Notes on a nanobody against an alphaproteobacterial transporter

The target is a transporter protein from Alphaproteobacteria, and the sequence shown may be only one domain of it.

Target sequence: MPQRLAHRSAADADLLSGKVVRERQIARLQADLAARASEARRIEAEVLPAAERTVALVREGFNRGGFSYLDVIEAQKVLIDARSRRLDALKAYHTHRAQLARLTGRHAALIPASETVR

Starting nanobody, numbered straight along the chain: QVQLQESGGGLVQAGGSLTLSCAVSGLISSLNIMGWFRQAPGKEREFVAAIFLPTGGTYYTDSVKGRFTISRDNAKNTVFLQMNSLKPEDTAVYYCAAPGPGDGFGFDSDSFYDYWGQGTQVTVSS

Backbone model:
Amino acid sequence: MPQRLAHRSAADADLLSGKVVRERQIARLQADLAARASEARRIEAEVLPAAERTVALVREGFNRGGFSYLDVIEAQKVLIDARSRRLDALKAYHTHRAQLARLTGRHAALIPASETVR
Amino acid sequence: QVQLQESGGGLVQAGGSLTLSCAVSGLISSLNIMGWFRQAPGKEREFVAAIFLPTGGTYYTDSVKGRFTISRDNAKNTVFLQMNSLKPEDTAVYYCAAPGPGDGFGFDSDSFYDYWGQGTQVTVSS
């Protein structure tokens, strides 16, 4: 009797510990998901439009004899880098969302849909 | 929001030199071009110089070419205007400026820039 009760108590403590670890993983993934969504939105709203305007303006300055053709090439690289950063943020977002779905399994309804961004 | 703060202005004799600084803070990840403008008493604000931050490429208005040098220290988020061979005509409040979300025109137009510092006074005595 006592050994069975002690064995069940140890198994219960192990289950509770595993539950706490999973809950911390979920919270971390939710925070990471929000951060990646916010990053993608910032790049789309601010970084990409600025990079596109910069290419046009540096080309204008090159045509007027101030900026060099190397400045134009570098402005284009800035735009390409911004596009790559957006794609990387979206990829990370979807990867973390998939990880969250696996950790919550058929209990995805316990995670409010409103936690998707910001 | 981008915040800009100019410093380094003052009184100097004609032929002298000053270096202005513009400290940039806030949401700076989208900044690729910075400009310097100046406004003399009773006159409209006019373009002085611009810099393309990734390369350090520069553009100057004709009246300052050869006398002024715009530069940057990307690690410190600071843009500089080295002013040499100063003339009384250079007396003005000097502003640094950064583009924002607006739809402004060329980099030498003040309508392109949405963020402005408070300005620093440069006075060149004869």
């Amino acid at each position: 009797m006592p050994q069975r009760l002690a064995h069940r108590s140890a198994a219960d403590a192990d289950l509770l510990s595993g539950k706490v670890v999973r809950e911390r993983q979920i919270a971390r993934l939710q925070a990471d998901l929000a951060a990646r969504a916010s990053e993608a939105r910032r790049i789309e709203a601010e970084v990409l439009p600025a990079a596109e305007r910069t290419v046009a303006l540096v080309r204008e300055g090159f045509n007027r004899g101030g900026f060099s053709y190397l400045d134009v090439i570098e402005a284009q690289k800035v735009l390409i880098d911004a596009r790559s950063r957006r794609l990387d943020a979206l990829k990370a977002y979807h990867t973390h969302r998939a990880q969250l779905a696996r950790l919550t399994g058929r209990h995805a309804a316990l995670i409010p849909a409103s936690e998707t961004v910001r | 929001q981008v915040q800009l703060q100019e410093s380094g202005g003052g009184l100097v004799q004609a032929g002298g030199s000053l270096t202005l600084s513009c400290a940039v803070s806030g949401l700076i990840s989208s900044l690729n071009i910075m400009g310097w403008f100046r406004q003399a008493p009773g006159k409209e604000r006019e373009f002085v110089a611009a810099i393309f931050l990734p390369t350090g490429g520069t553009y100057y208005t004709d009246s300052v070419k050869g006398r002024f040098t715009i530069s940057r220290d990307n690690a410190k988020n600071t843009v500089f205007l080295q002013m040499n061979s100063l003339k009384p005509e250079d007396t003005a409040v000097y502003y640094c400026a950064a583009p924002g979300p607006g739809d402004g025109f060329g980099f030498d137009s003040d309508s392109f820039y949405d963020y402005w510092g408070q300005g620093t006074q440069v006075t060149v005595s004869s």

Every structure and every binding result in these notes is computed by a model; nothing here has been measured in the lab.

The first variant carries F107->I, in the binder's CDR3. In the starting design, F107 lies against the target's G61 and F67. Judged against the baseline, F107->I is predicted to confer improved binding to the target, so it becomes the new baseline. I107 still packs on the target's F67, and its backbone now hydrogen-bonds to the target's E60. Nearby, the binder's Y59 gains packing on G61 and F67, and the binder's F105 settles against E60. A likely reason is size: the smaller side chain may let the loop sit more snugly.

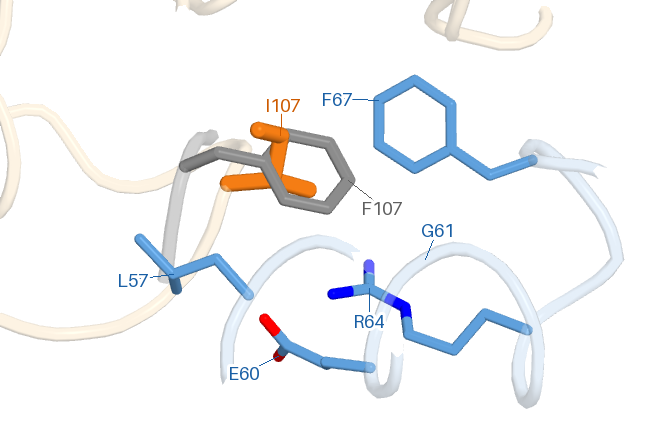
F107->I in close-up, with the old side chain in gray, the new one in orange, and the target's L57, E60, G61, R64 and F67 in blue. Only one of the repeated predictions is pictured each time, with dashes for its possible hydrogen bonds; the discussion ignores those that don't recur across predictions.

Next comes S111->E, near the end of CDR3. S111 makes only marginal contact with the target's R53. We look at the mutation and the predicted call is that it does nothing to binding, so the baseline stays. A negative glutamate near a positive arginine sounds promising on paper, but the modelled E111 makes no lasting contact with the target. That probably explains why the added charge earns nothing.

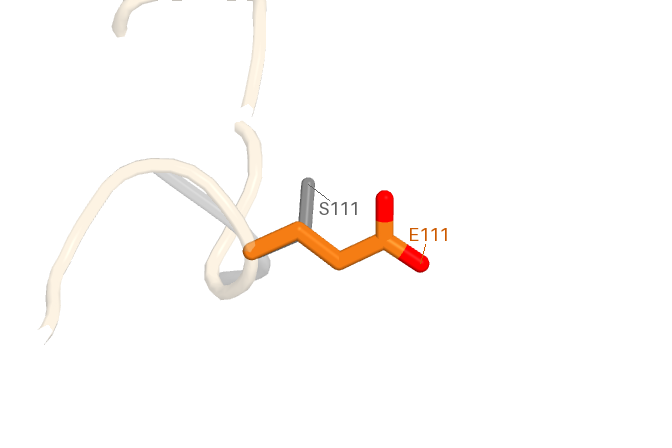
S111->E in close-up; no target residue is near enough to be drawn.

The next variant combines T55->D and Y59->N in CDR2 with G104->F in CDR3. T55 hydrogen-bonds to the target's D71 and packs on D71 and E74. Y59 packs on the target's G61, R64, G66 and F67 and hydrogen-bonds to R64. G104 offers a backbone hydrogen bond to R53. Given these three mutations, the variant is expected to fall far short of the baseline in binding the target, and it is dropped. The model finds no placement it trusts, so there are no new contacts to read. One plausible contributor is D55, which would put a negative charge beside the acidic D71 and E74, but the three changes cannot be separated.

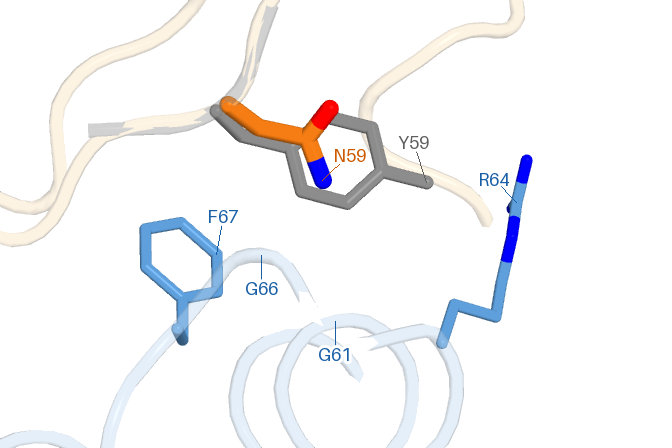
Y59->N from the triple variant, laid onto the earlier design's pose, with the target's G61, R64, G66 and F67.

Now take position 59 on its own, with Y59->L. The tyrosine being replaced has the packing and the hydrogen bond to the target's R64 just described. With Y59->L, predicted binding weakens, and the baseline is kept. L59 makes only loose contact with R64, G66 and F67, and the hydrogen bond is gone. Leucine is greasy but has neither an aromatic ring nor a hydroxyl, which probably accounts for the loss.

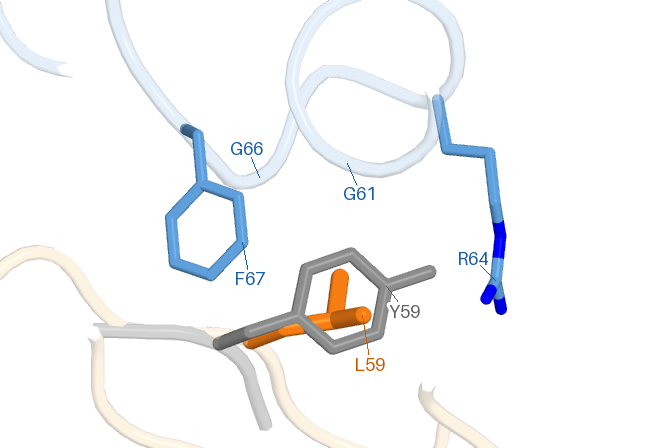
Y59->L in close-up, with the target's G61, R64, G66 and F67.

Let's talk about Y59->W, which keeps an aromatic ring at the same CDR2 position but removes the tyrosine hydroxyl. It is predicted to hurt binding to the target, so the baseline does not move. W59 still packs on the target's G61, R64 and G66, but loses its contact with F67 and the hydrogen bond to R64. Taken with the leucine result, this suggests that a large aromatic surface is not enough here, and that tyrosine's polar group matters too.

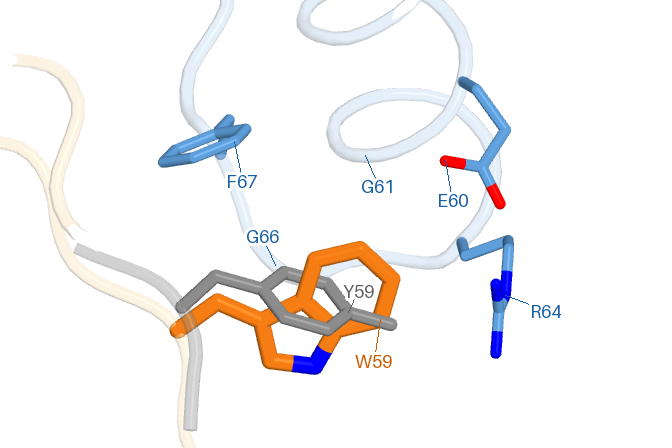
Y59->W in close-up, with the target's E60, G61, R64, G66 and F67.

G100->R changes a CDR3 glycine whose backbone hydrogen-bonds to the target's R53. Judged against the baseline, G100->R is predicted to confer diminished binding to the target, and it is not carried forward. The backbone hydrogen bond at position 100 survives, but the one from the binder's G104 to R53 disappears, as does the packing of the binder's F105 on E60. The likely trouble is a bulky, positive side chain arriving next to a target arginine.

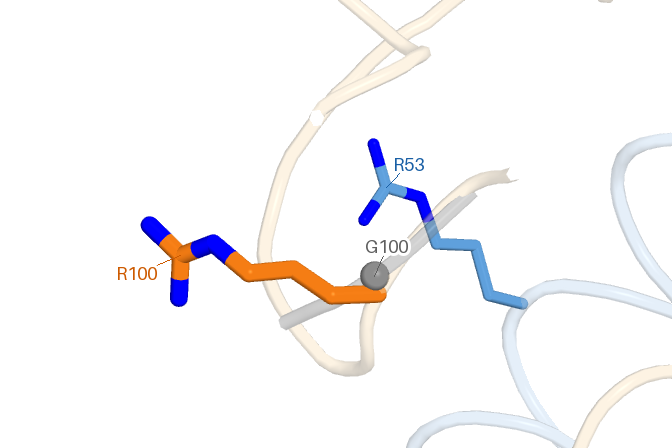
G100->R in close-up, with the target's R53.

Another triple variant follows: S30->I in CDR1, P54->K in CDR2 and F105->S in CDR3. S30 packs on the target's V47, P54 sits loosely near E74 and V78, and F105 packs on E60. We look at the three together and the predicted call is that they enhance binding, so this variant becomes the baseline. I30 now covers both E46 and V47, and K54 packs on E74 and forms a salt bridge with it. S105 has no lasting contact, the binder's G104 loses its backbone hydrogen bond to R53, and the binder's P99 gains packing on L57. Pairing lysine with an acidic residue is sensible chemistry, but the gain belongs to the set, not to any one mutation.

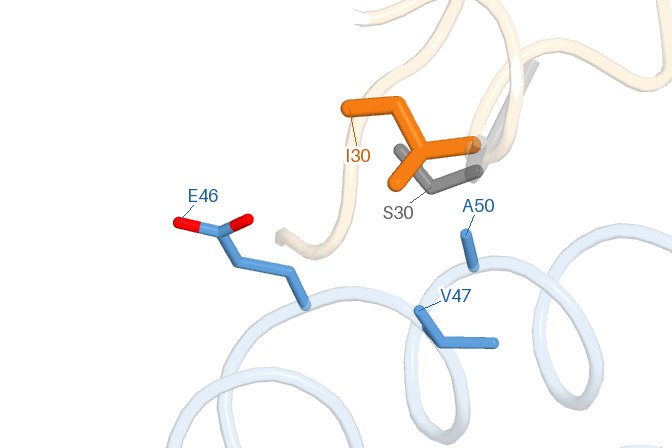
S30->I from the triple variant, with the target's E46, V47 and A50.

D103->S sits in CDR3, where D103 makes a backbone hydrogen bond to the target's R53. Given D103->S, the variant is expected to equal the baseline in binding the target, and the baseline stays. S103 is left with only a glancing contact with R53. Since the original contact came from the backbone, the aspartate side chain may simply have little role here.

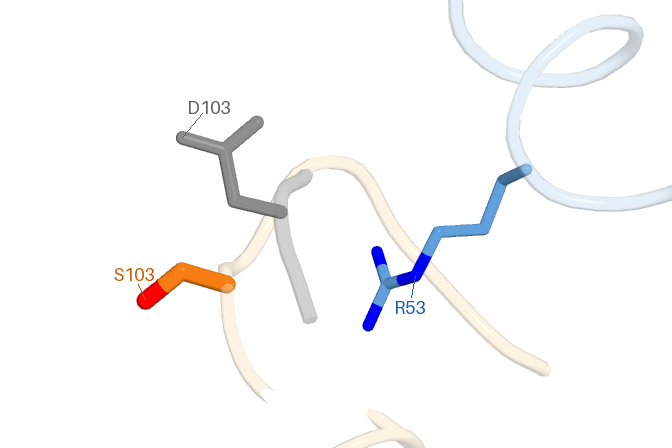
D103->S in close-up, with the target's R53.

I33->N is a CDR1 mutation. I33 packs on the target's T54 and L57. With I33->N, predicted binding weakens drastically, and the variant is set aside. The model gives no trustworthy placement for it, so the replacement's contacts cannot be described. The probable reason is polarity: asparagine swaps a greasy side chain for a polar one where the binder had been packing against leucine.

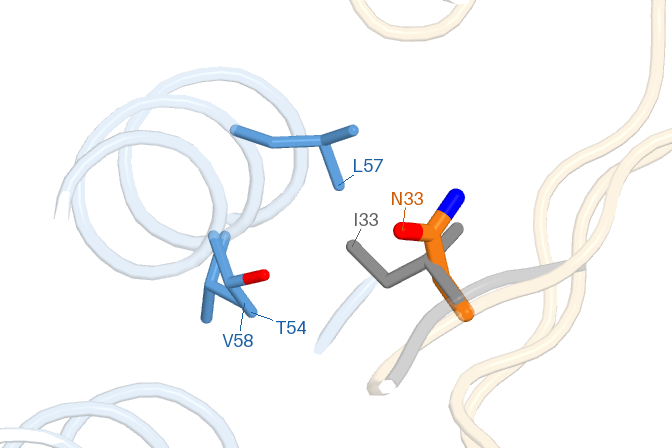
I33->N in close-up, with the target's T54, L57 and V58.

Let's talk about T58->S, D103->S and S111->G, made together. T58, in CDR2, lies at the fringe of the target's G66 and F67; D103 has its backbone hydrogen bond to R53; S111 has no lasting contact in this baseline. The set is predicted not to change binding to the target, so nothing is carried forward. S58 keeps the same light touch, while S103 and G111 make no steady contact. The binder's T55 also loses its packing on D71. These are small changes at lightly engaged side chains, which fits the flat result, though offsetting effects cannot be ruled out.

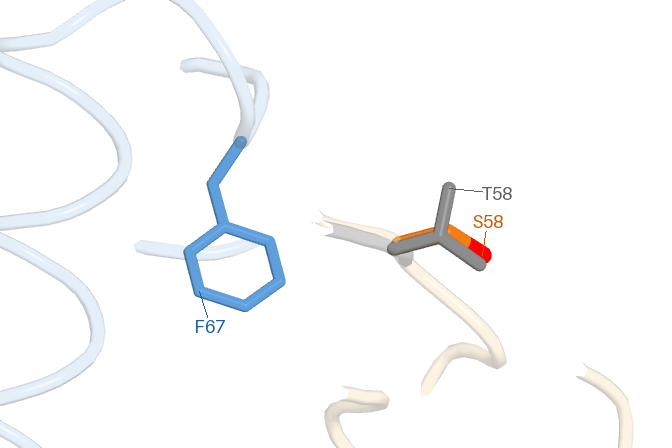
T58->S from the triple variant, with the target's F67.

S29->D is in CDR1, where S29 only grazes the target's R42. Judged against the baseline, S29->D is predicted to confer improved binding to the target, and it becomes the new baseline. D29 forms salt bridges with the target's R42 and R85. Elsewhere, the binder's S105 gains a hydrogen bond to E60, its D108 ends up close to the like-charged E60, and its F112 loses packing on L57. The simplest reading is charge: a negative side chain now faces two positive ones.

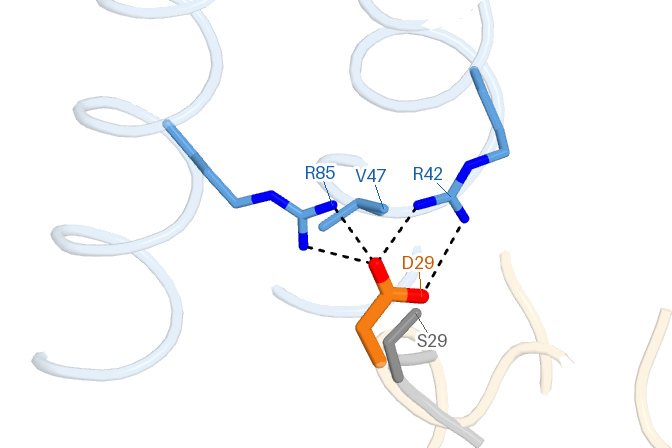
S29->D in close-up, with the target's R42, V47 and R85.

The next variant joins F52->Y in CDR2 with G100->R and S105->F in CDR3. F52 packs on the target's T54, V58, F67, D71, E74, A75 and V78. G100 now only brushes A50 and R53, and S105 hydrogen-bonds to E60. We look at the combination and the predicted call is that it reduces binding by a wide margin, so the baseline holds. Y52 keeps most of the packing, loses V78, and gains a hydrogen bond to the backbone of A75. R100 makes a backbone hydrogen bond to R53, while F105 has only slight contact with L57 and E60. The binder's K54 also gives up its salt bridge with E74. G100->R looked unfavorable alone, so it may contribute, but the contacts do not settle how the blame divides.

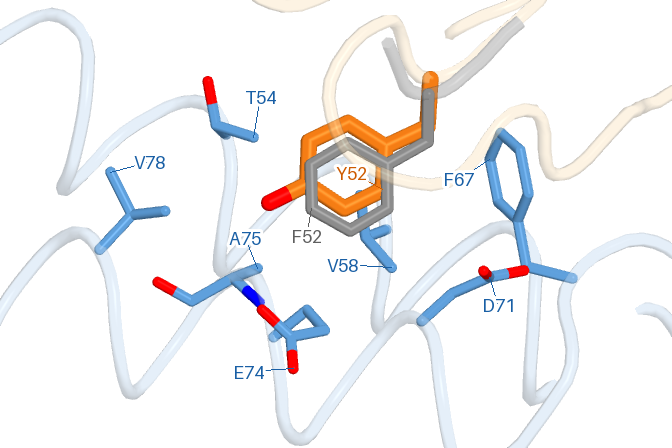
F52->Y from the triple variant, with the target's T54, V58, F67, D71, E74, A75 and V78.

F52->V tests that CDR2 position alone, starting from the same broad phenylalanine packing. Given F52->V, the variant is expected to fall far short of the baseline in binding the target, and it is not kept. V52 packs only on F67, and the binder's K54 loses its packing on E74. Valine is greasy too, so the likely problem is size: it is too small to cover the surface that phenylalanine fills.

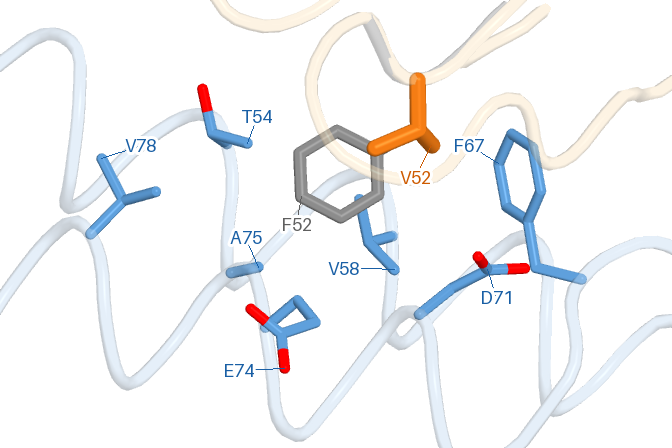
F52->V in close-up, with the target's T54, V58, F67, D71, E74, A75 and V78.

Another combination brings F52->D and Y59->E in CDR2 and F112->L in CDR3. F52 and Y59 have the contacts already described, and F112 packs on the target's R53 and makes a backbone hydrogen bond to it. With these three mutations, predicted binding weakens severely, and the baseline remains. The model offers no reliable placement. D52 would trade a large greasy ring for a negative charge near the acidic D71 and E74, a plausible cause, but the variant cannot isolate it.

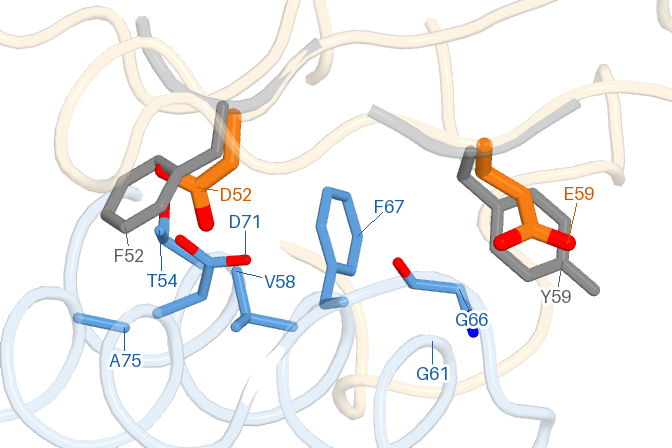
F52->D and Y59->E, laid onto the earlier design's pose, with the target's T54, V58, G61, G66, F67, D71 and A75.

Let's talk about L27->M, in CDR1, where L27 packs on the target's R42. It is predicted not to change binding to the target, so the baseline stands. M27 packs on R42 just as leucine did. Both side chains are nonpolar and similar in size, which probably explains the tie.

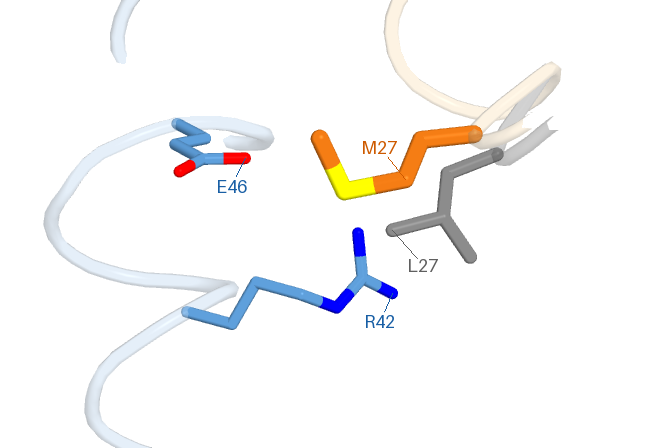
L27->M in close-up, with the target's R42 and E46.

The overall best is therefore the variant that added S29->D to the earlier gains. It carries F107->I, S30->I, P54->K, F105->S and S29->D, and is predicted to bind far better than the starting design.

Best design: QVQLQESGGGLVQAGGSLTLSCAVSGLIDILNIMGWFRQAPGKEREFVAAIFLKTGGTYYTDSVKGRFTISRDNAKNTVFLQMNSLKPEDTAVYYCAAPGPGDGSGIDSDSFYDYWGQGTQVTVSS

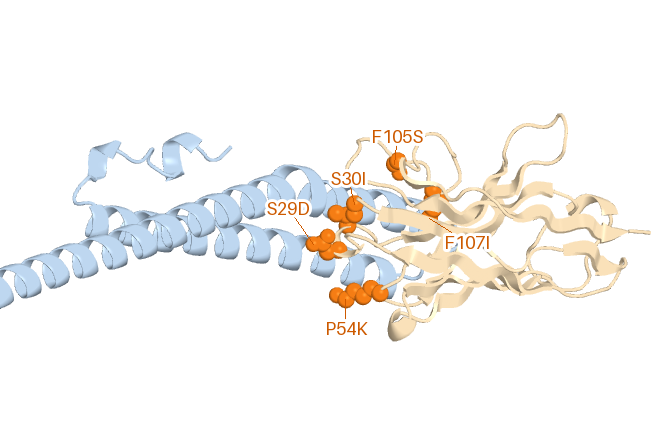
The whole complex, with the target in pale blue, the binder in pale orange, and the side chains that differ from the start as orange spheres.

What does this target want from a binder? The predictions favor a greasy core in CDR1 and CDR2. Position 52 wants a large aromatic: phenylalanine serves well, valine is too small, and tyrosine remains unresolved because it was tried only in company. Position 33 wants a nonpolar side chain, not asparagine. Position 59 wants tyrosine, with both its ring and its hydroxyl, since neither leucine nor tryptophan replaces it.

Around that core, the predictions favor matching charges. An acid at position 29 suits the target's R42 and R85. Lysine at 54 suits E74, and isoleucine at 30 suits the patch around V47, though those two arrived together with F105->S and share the credit. In CDR3, isoleucine is preferred to phenylalanine at 107, and glycine at 100 is better left alone than turned into arginine beside R53. Acidic side chains at 52 or 55, near D71 and E74, look unwise, though they were tried only in combinations. Positions 27, 103 and 111 tolerate the swaps tried there, and 58 appears to as well, so they are poor places to look for large gains.